The target is a pentapeptide repeat protein from Methanosarcinaceae, with eight copies of the repeat; the sequence used here may be one domain of a larger protein. Its binding site consists mostly of loops, where a stretch of aromatic and aliphatic side chains lies beside a polar, acidic patch.

Target sequence: MDFSKCNDFILAFGFEDSFLSLSVFSDMNLENTDFTNCQIYDCDFVNTNLTNANFENSDLKNSLFKKANLSFTSFKNAKNYDINPNENFLKKTVFSIPEVISLLDIYDIVLE

The binder is a 79-residue miniprotein that meets this site with two helices.

Starting binder sequence: SIEEKIEAVEKFLRSIFKSFQAALSAKFQFEMEQAYKIPDPELRERKKEEVREKRRQAFKEFLKELKELGKELLEKILQ

Co-folded model of the target and the binder:
């Protein structure tokens, strides 16, 4: 049973400076994973533990976050993310102004 | 050292993971391209989700196998 967690270390070196397209990370534990400076297009983070993961400066176009643990996850200077705060767990999650405003897209409001 | 052997296993598993991701992407690329061409926004998003779910199921089976392989290889190192 000591090795039931071994898949998590597969990604210990991270994906920094990468182009990731149509990749699936669902059901993975990606705690502390480095996704900085990446192009992350059409990727799937459904039911993914992203605690303390780093998406700084990354482009997240069309990538799906659902049932993700985003505790202490950084989206500093990240763009094009579409994160529903009611479908993901947010705790001290880092965002930048003004892109953080996109979290409100689920509401029928007008911003000026 | 044991640490060097563990690192070698990690690099090997990462290589398999990356190869599978590339194959999975290629396998579903056409279906995703067709989904993006659907004019109706609601139907387009439903079709995109259908393709994503198929990919997730294939990935789920692969991830289970990869975990089992990693467990086996690490057990051999620690014997």
């Amino acid at each position: 049973m000591d090795f039931s967690k071994c898949n998590d270390f597969i990604l210990a070196f991270g994906f920094e400076d990468s182009f990731l397209s149509l990749s699936v990370f669902s059901d993975m534990n990606l705690e502390n994973t480095d996704f900085t400076n990446c192009q992350i297009y059409d990727c799937d983070f459904v039911n993914t533990n992203l605690t303390n993961a780093n998406f700084e400066n990354s482009d997240l176009k069309n990538s799906l976050f659902k049932k993700a643990n985003l505790s202490f996850t950084s989206f500093k200077n990240a763009k094009n993310y579409d994160i529903n705060p009611n479908e993901n767990f947010l705790k001290k999650t880092v965002f930048s102004i003004p892109e953080v405003i996109s979290l409100l897209d689920i509401y029928d409001i007008v911003l000026e | 050292s044991i640490e060097e052997k563990i690192e070698a296993v990690e690099k090997f598993l990462r290589s398999i993971f990356k190869s599978f991701q590339a194959a999975l992407s290629a396998k579903f690329q056409f279906e995703m391209e067709q989904a993006y061409k659907i004019p109706d926004p609601e139907l387009r998003e439903r079709k995109k989700e259908e393709v994503r779910e198929k990919r997730r199921q294939a990935f789920k089976e692969f991830l289970k196998e990869l975990k089992e392989l990693g467990k086996e290889l690490l057990e051999k190192i620690l014997q």

All structures and binding effects described here come from computation, not from measurement. Each design mutates the baseline, the best binder so far, which is initially the starting sequence.

## Design 1: R56->F/K67->A

In binder helix 2, R56 forms a salt bridge with target D44 and lies against S26 and V46, while binder K67 touches target N7. The takeaway for R56->F/K67->A is that predicted binding deteriorates sharply. No reliable bound structure emerges, and the baseline stays. Losing the charge pair is a plausible cause, although the two mutations are not separated.

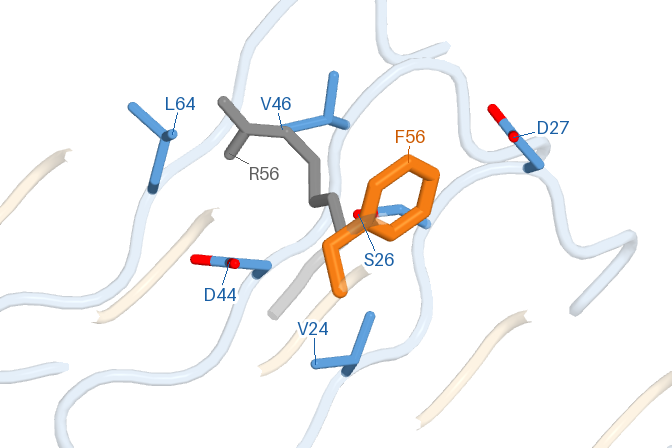
R56->F is shown with the old side chain in gray, the new one in orange, and target residues including S26, D44 and V46 in blue. Here and below, any dashes link polar atoms that lie close in one sampled model; only those that persist from model to model count as bonds in the text.

## Design 2: F59->W

Binder F59, in helix 2, rests on target V24, F25 and M28. Consider F59->W, which is predicted to worsen binding greatly. The variant cannot be placed on the target with confidence and is dropped. Tryptophan is also aromatic, so the likely problem is that its larger ring fits this hydrophobic patch poorly.

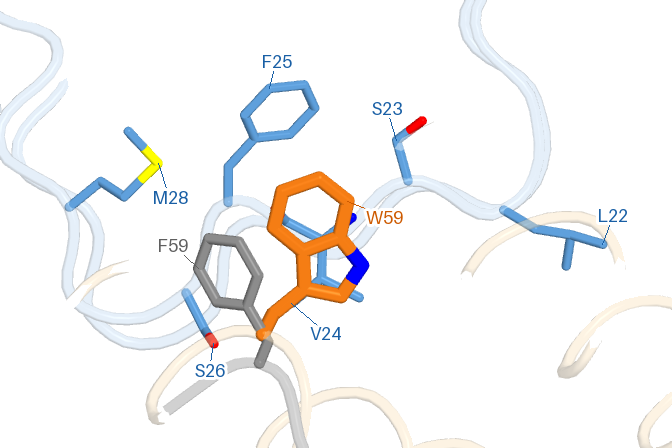
F59->W is overlaid on the baseline pose near target V24, F25 and M28.

## Design 3: R52->H/K67->F

In helix 2, binder R52 hydrogen-bonds to the backbone of target N62 and touches L64, and binder K67 meets target N7. The R52->H/K67->F variant is predicted to be a far weaker binder than the baseline and is discarded. Its bound arrangement is uncertain, so the contacts cannot show whether one mutation or the combination is responsible.

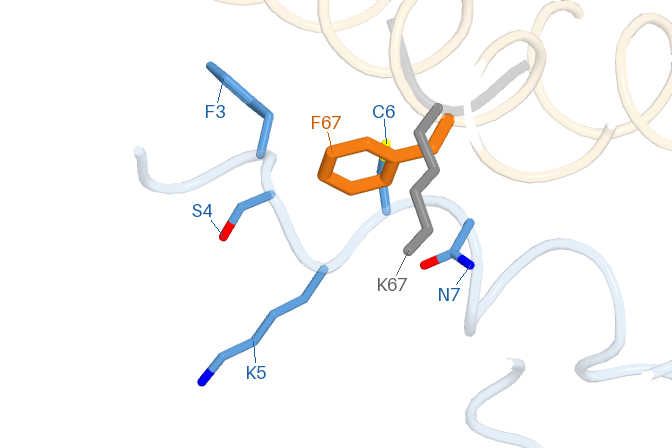
K67->F is overlaid on the baseline pose near target F3, C6 and N7.

## Design 4: Q21->N/K71->L

Binder Q21, in helix 1, touches target S23 and hydrogen-bonds to the backbone of V24. Binder K71, in helix 2, lies against target F3. For Q21->N/K71->L, the model expects binding to fall steeply. It finds no dependable pose, and the baseline stands. Asparagine may be too short to reach the target backbone, though this pair alone cannot establish that.

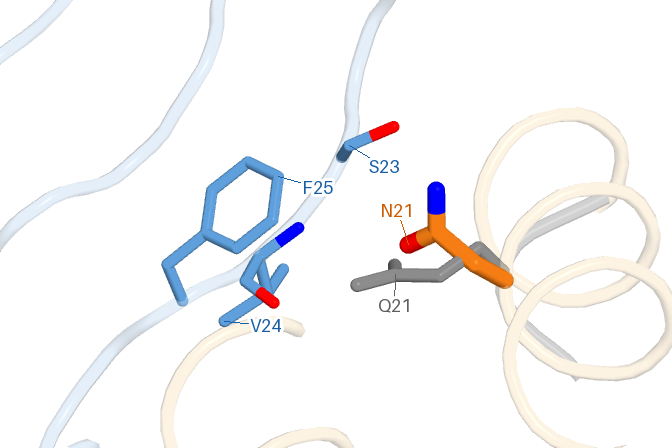
Q21->N is overlaid on the baseline pose beside target S23, V24 and F25.

## Design 5: L13->N/R56->M

Binder L13, in helix 1, contacts target F9 and I10, while binder R56 pairs with target D44 and touches S26 and V46. Relative to the baseline, L13->N/R56->M is predicted to strongly disfavor complex formation. The complex is poorly defined, and neither mutation is kept. Placing a polar amide against hydrophobic residues and removing a salt bridge could each contribute.

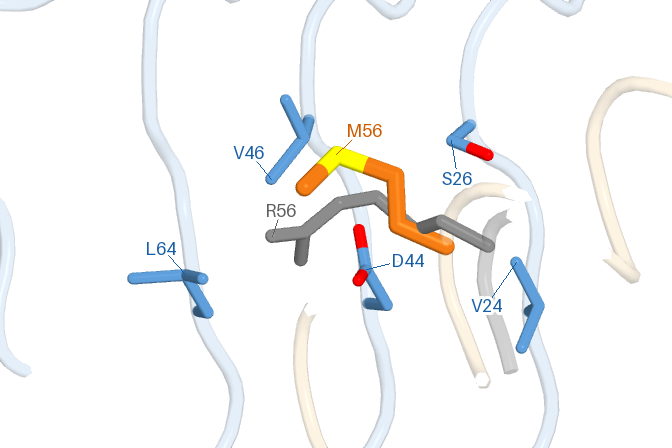
R56->M is overlaid on the baseline pose near target S26, D44 and V46.

## Design 6: Q21->F/K60->R

Binder Q21 bonds to the backbone of target V24, whereas binder K60, in helix 2, only grazes target D27. Of the baseline and the Q21->F/K60->R variant, the better predicted binder is by far the baseline, which is retained. The variant has no trustworthy pose. Phenylalanine adds bulk and cannot make the hydrogen bond, so it is a likelier cause than the conservative change at position 60.

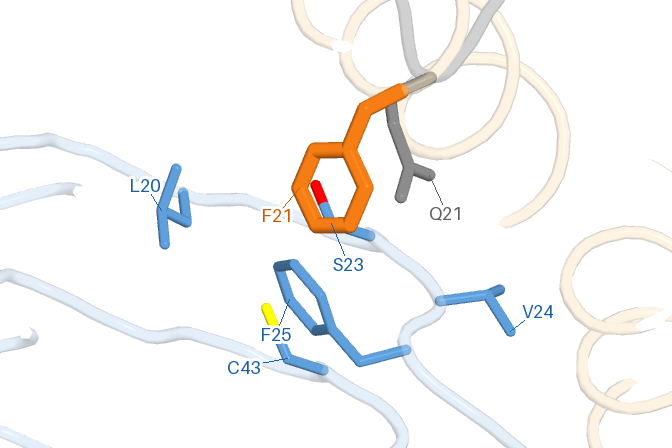
Q21->F is overlaid on the baseline pose among target L20, S23, V24, F25 and C43.

## Design 7: L24->M/K67->N

Binder L24, in helix 1, sits against target V24, and binder K67 against target N7. The takeaway for L24->M/K67->N is that computed binding deteriorates. The new contacts cannot be assigned reliably, and the pair is dropped. Flexible methionine may fit less snugly than branched leucine, but the change at position 67 could also matter.

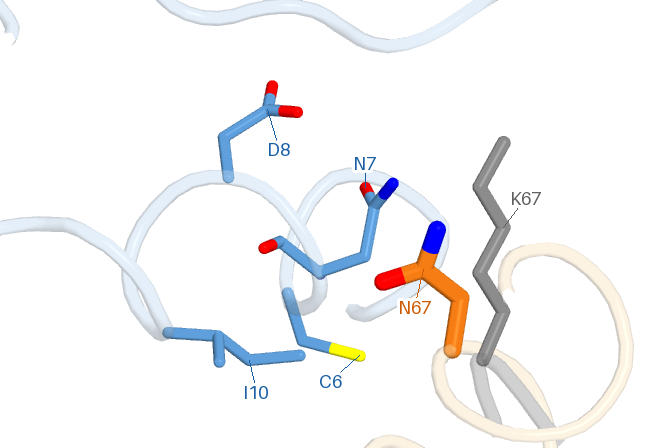
K67->N is overlaid on the baseline pose near target C6, N7, D8 and I10.

## Design 8: Q21->N

Binder Q21, which contacts target S23 and the backbone of V24, now changes alone. Q21->N is expected to worsen binding severely. No convincing complex results, and glutamine stays. This mutation is therefore sufficient for a loss like that in design 4. The amide survives on a side chain one methylene shorter, which suggests that reach matters as well as hydrogen-bonding ability.

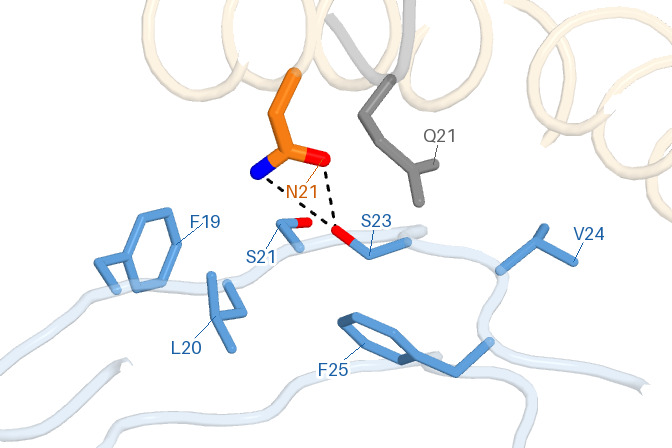
Q21->N is shown with target S21, S23, V24 and F25.

## Design 9: F17->L/L78->K

Binder F17, in helix 1, nestles against target L11, F25 and M28, while binder L78, in helix 2, scarcely reaches target F3. The F17->L/L78->K variant is modelled as a weaker binder than the baseline and is set aside. Its placement is unresolved. Leucine may fill the hydrophobic patch less fully than the aromatic ring does, although its effect is not isolated.

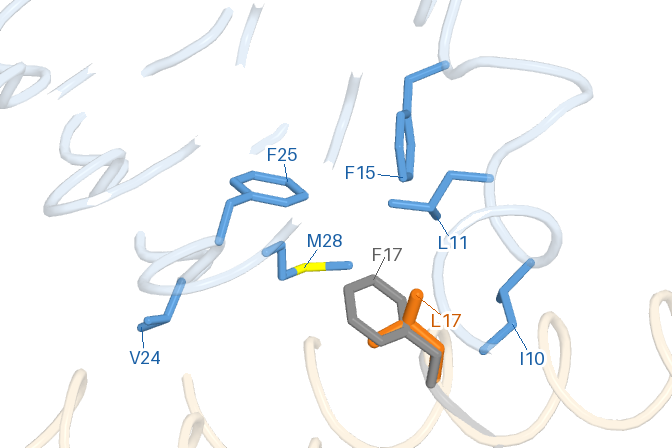
F17->L is overlaid on the baseline pose near target L11, F15, F25 and M28.

## Design 10: G70->Q

Binder G70, in helix 2, makes only marginal contact with target C6. For G70->Q, the model expects binding to rise. The new glutamine lies against target I10. Elsewhere, binder E10 also gains contact with target I10, and binder E75 leaves target F3. A side chain here probably fills unused space, and replacing glycine may also steady the helix. G70->Q joins the baseline.

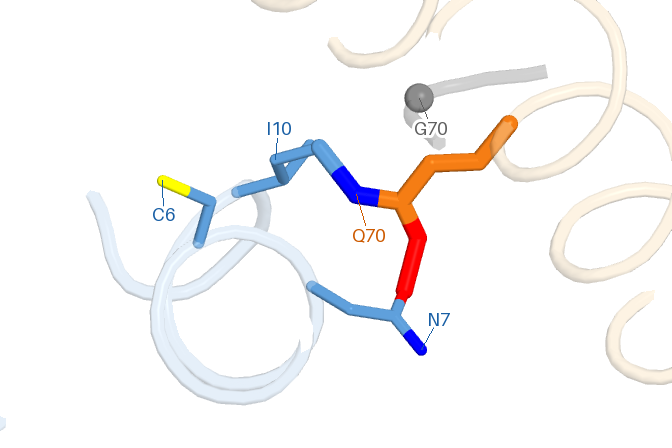
G70->Q is shown with target C6, N7 and I10.

## Design 11: R52->Q

In the new baseline, binder R52 hydrogen-bonds to the backbone of target N62. Relative to that baseline, R52->Q is computed to strongly disfavor complex formation. No clear binding mode appears, and the mutation is rejected. Glutamine can donate hydrogen bonds, but it may neither reach arginine's partner nor find a suitable substitute.

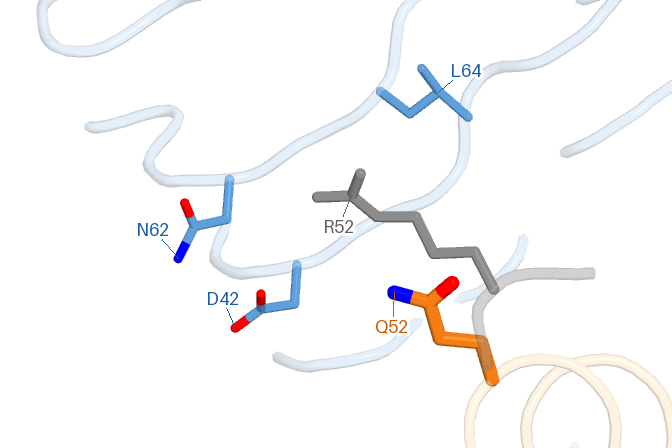
R52->Q is shown with target D42, N62 and L64.

## Design 12: Q29->E/L63->Y

Binder Q29, in helix 1, touches target L22, and binder L63, in helix 2, lightly brushes target L11, S26, D27 and M28. Between the baseline and Q29->E/L63->Y, the prediction favors the baseline by a wide margin. The variant lacks a reliable pose and is dropped. Added negative charge may suit this acidic target poorly, or tyrosine may crowd the interface.

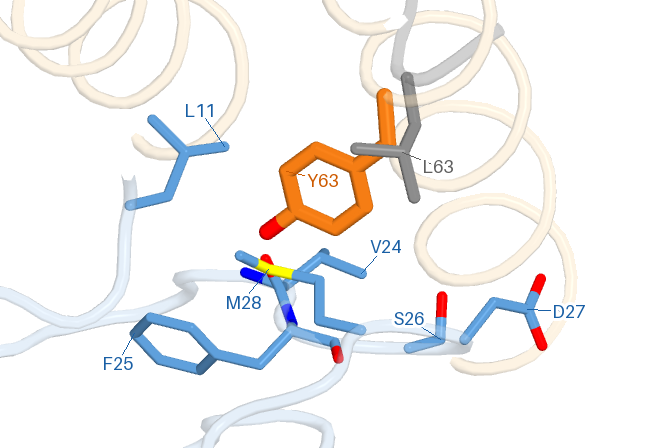
L63->Y is overlaid on the baseline pose near target L11, S26, D27 and M28.

## Design 13: R14->F

Binder R14, in helix 1, lies against target F13. The takeaway for R14->F is that predicted binding improves. The new ring contacts target L11, F13 and F15, and binder F17 now reaches target F15 too. These nonpolar residues probably accommodate an aromatic ring better than a charged group that is costly to remove from water. R14->F is carried forward.

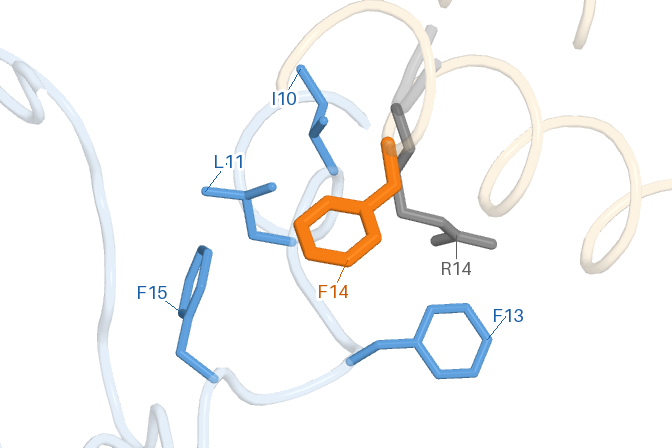
R14->F is shown with target I10, L11, F13 and F15.

## Design 14: E10->A/S25->A

In helix 1, binder E10 touches target F13, while binder S25 hydrogen-bonds to the backbone of target S21 and contacts L22. Consider E10->A/S25->A, which is predicted to improve binding. Binder A10 now meets target L11, and binder A25 keeps the contact with target L22 without the hydrogen bond. Small, helix-favoring, nonpolar residues may suit these leucine neighbors, though neither mutation can be credited alone. Both enter the baseline.

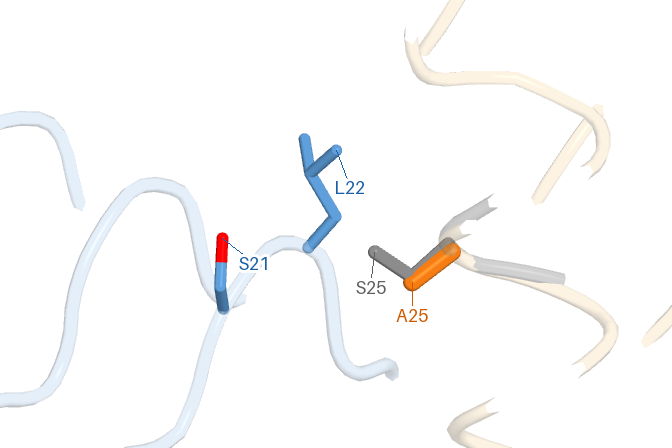
S25->A is shown with target S21 and L22.

## Design 15: L66->G

Binder L66, in helix 2, rests on target F9. The L66->G variant is expected to be a weaker binder than the baseline. Glycine hardly reaches the target ring, so the loss probably reflects reduced hydrophobic contact, perhaps together with a more flexible helix. Leucine is retained.

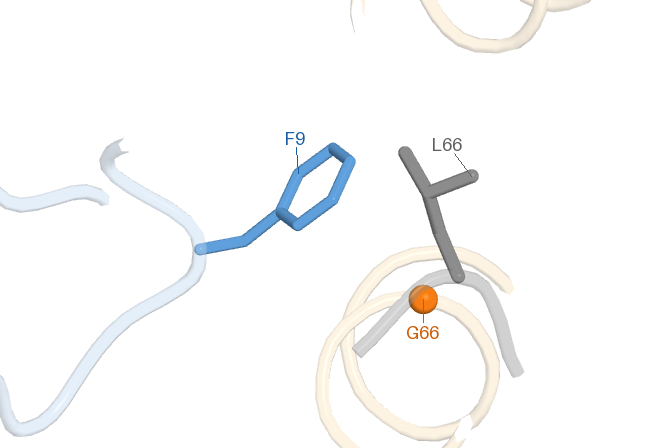
L66->G is shown with target F9.

## Design 16: F14->R

Binder F14 contacts target F13 and F15 in the current baseline. For F14->R, which restores the starting residue, the model expects binding to fall sharply. Arginine keeps target F13 but loses F15. Binder V9 and A10 gain contact with target I10, and binder R55 bonds to the backbone of target L22, but these gains evidently do not compensate. As in design 13, aromatic packing appears valuable here, and phenylalanine stays.

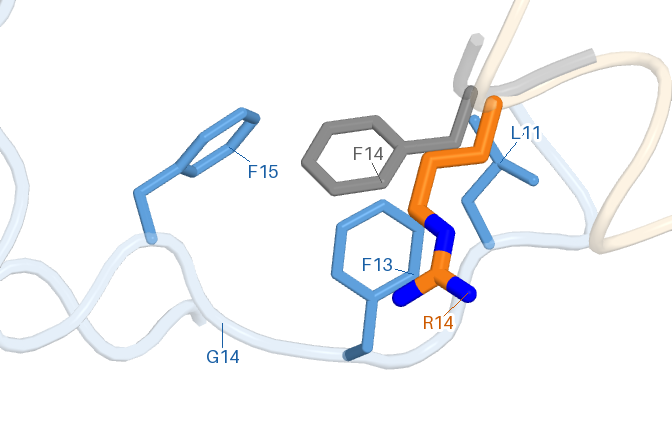
F14->R is shown with target L11, F13, G14 and F15.

## Design 17: R55->V

Binder R55, in helix 2, lies along target L22 and hydrogen-bonds to the backbone of D42. Relative to the baseline, R55->V is predicted to make complex formation far less favorable. Valine touches target V24 instead, and neighboring contacts shift. Binder L24 loses target V24, binder R56 no longer packs against target D44, binder A25 moves from target L22 to S21, and binder R52 bonds to the backbone of target D42. Arginine's length and polar tip probably help hold this region in register, and it is kept.

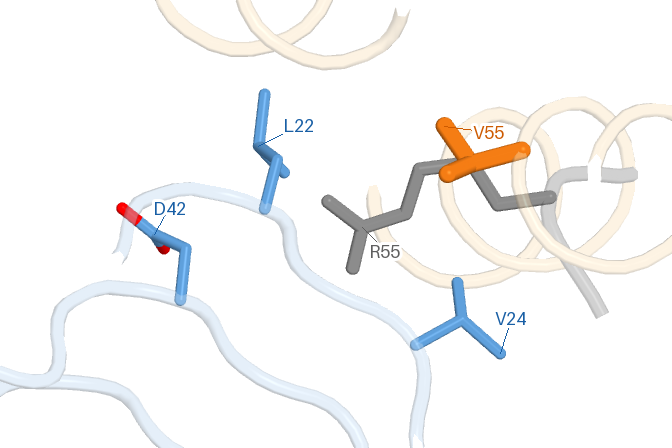
R55->V is shown with target L22, V24 and D42.

## Design 18: M32->Q/R52->H

Binder M32, in helix 1, touches target L22, while binder R52 bonds to the backbone of target N62 and contacts L64. Of the baseline and the M32->Q/R52->H variant, the better predicted binder is the variant, which becomes the baseline. Binder Q32 still meets target L22. Binder H52 keeps target L64 and now lies against and hydrogen-bonds to D44.

That new bond may help, but the two mutations are not separated. R52->H also appears in design 3, with a different partner and an earlier baseline, so the large predicted loss there may reflect K67->F or the surrounding sequence.

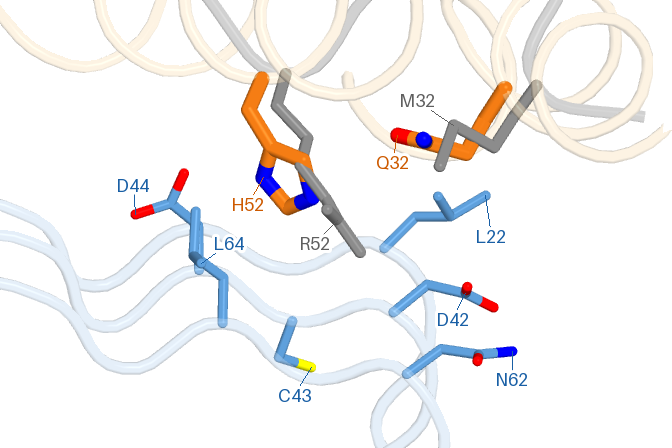
M32->Q/R52->H is shown with target L22, D42, D44, N62 and L64.

## Design 19: Q70->I

Binder Q70 now hydrogen-bonds to the backbone of target D8 and I10 and rests against F9 and I10. The takeaway for Q70->I is that modelled binding deteriorates. Isoleucine touches target C6 and I10, but its side chain cannot form hydrogen bonds, which probably explains the loss. Nearby, binder A10 moves from target L11 to F9, binder L74 gains target F3, and binder I6 and L63 lose target I10 and F9, respectively. Glutamine stays.

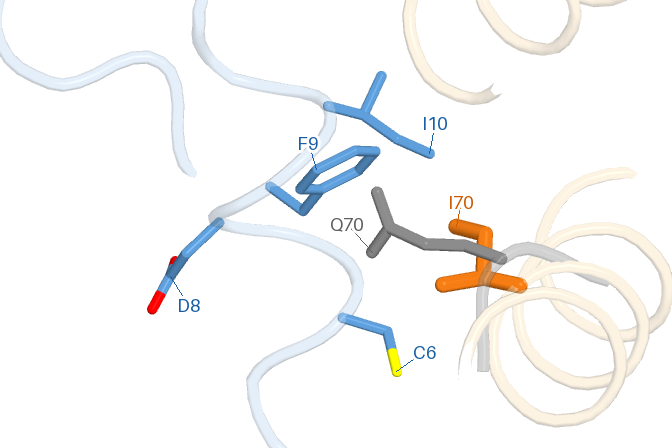
Q70->I is shown with target C6, D8, F9 and I10.

## Final design and target preferences

The best binder overall is design 18, which carries E10->A/R14->F/S25->A/M32->Q/R52->H/G70->Q. It is predicted to bind far better than the starting sequence, and its interface is modelled with confidence.

Final binder sequence: SIEEKIEAVAKFLFSIFKSFQAALAAKFQFEQEQAYKIPDPELRERKKEEVHEKRRQAFKEFLKELKELQKELLEKILQ

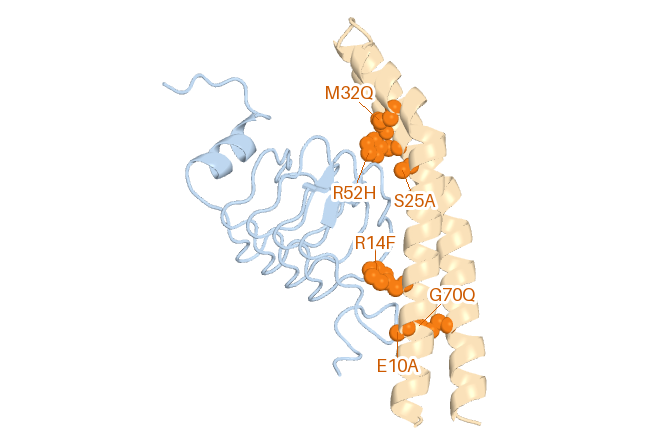
The final complex is shown with the target in pale blue, the binder in pale orange, and side chains that differ from the start as orange spheres.

The predictions favor an aromatic center, with binder F14, F17 and F59 together covering target F13, F15, V24, F25 and M28. Single mutations support phenylalanine over arginine at position 14 and over tryptophan at 59, while the evidence at 17 comes from a paired change. Beside this center, they favor leucine at binder position 66 against target F9, and alanines at binder positions 10 and 25, tested only together, against target L11 and L22.

The favored polar residues are those able to reach the target's backbone or acidic patch. Binder Q21 bonds to the backbone of target V24, binder Q70 to that of target D8 and I10, and binder R55 to that of target D42. Target D44 takes a salt bridge from binder R56, which is changed only in pairs, and a hydrogen bond from binder H52, which is favored alongside binder Q32. Binder Y36 also bonds to target D42, but its importance is untested.

The predictions argue against shortening binder Q21, placing glutamine at 52, replacing the hydrogen-bonding side chains at 55 or 70 with branched hydrophobic ones, enlarging the ring at 59, returning arginine to 14, or reducing 66 to glycine.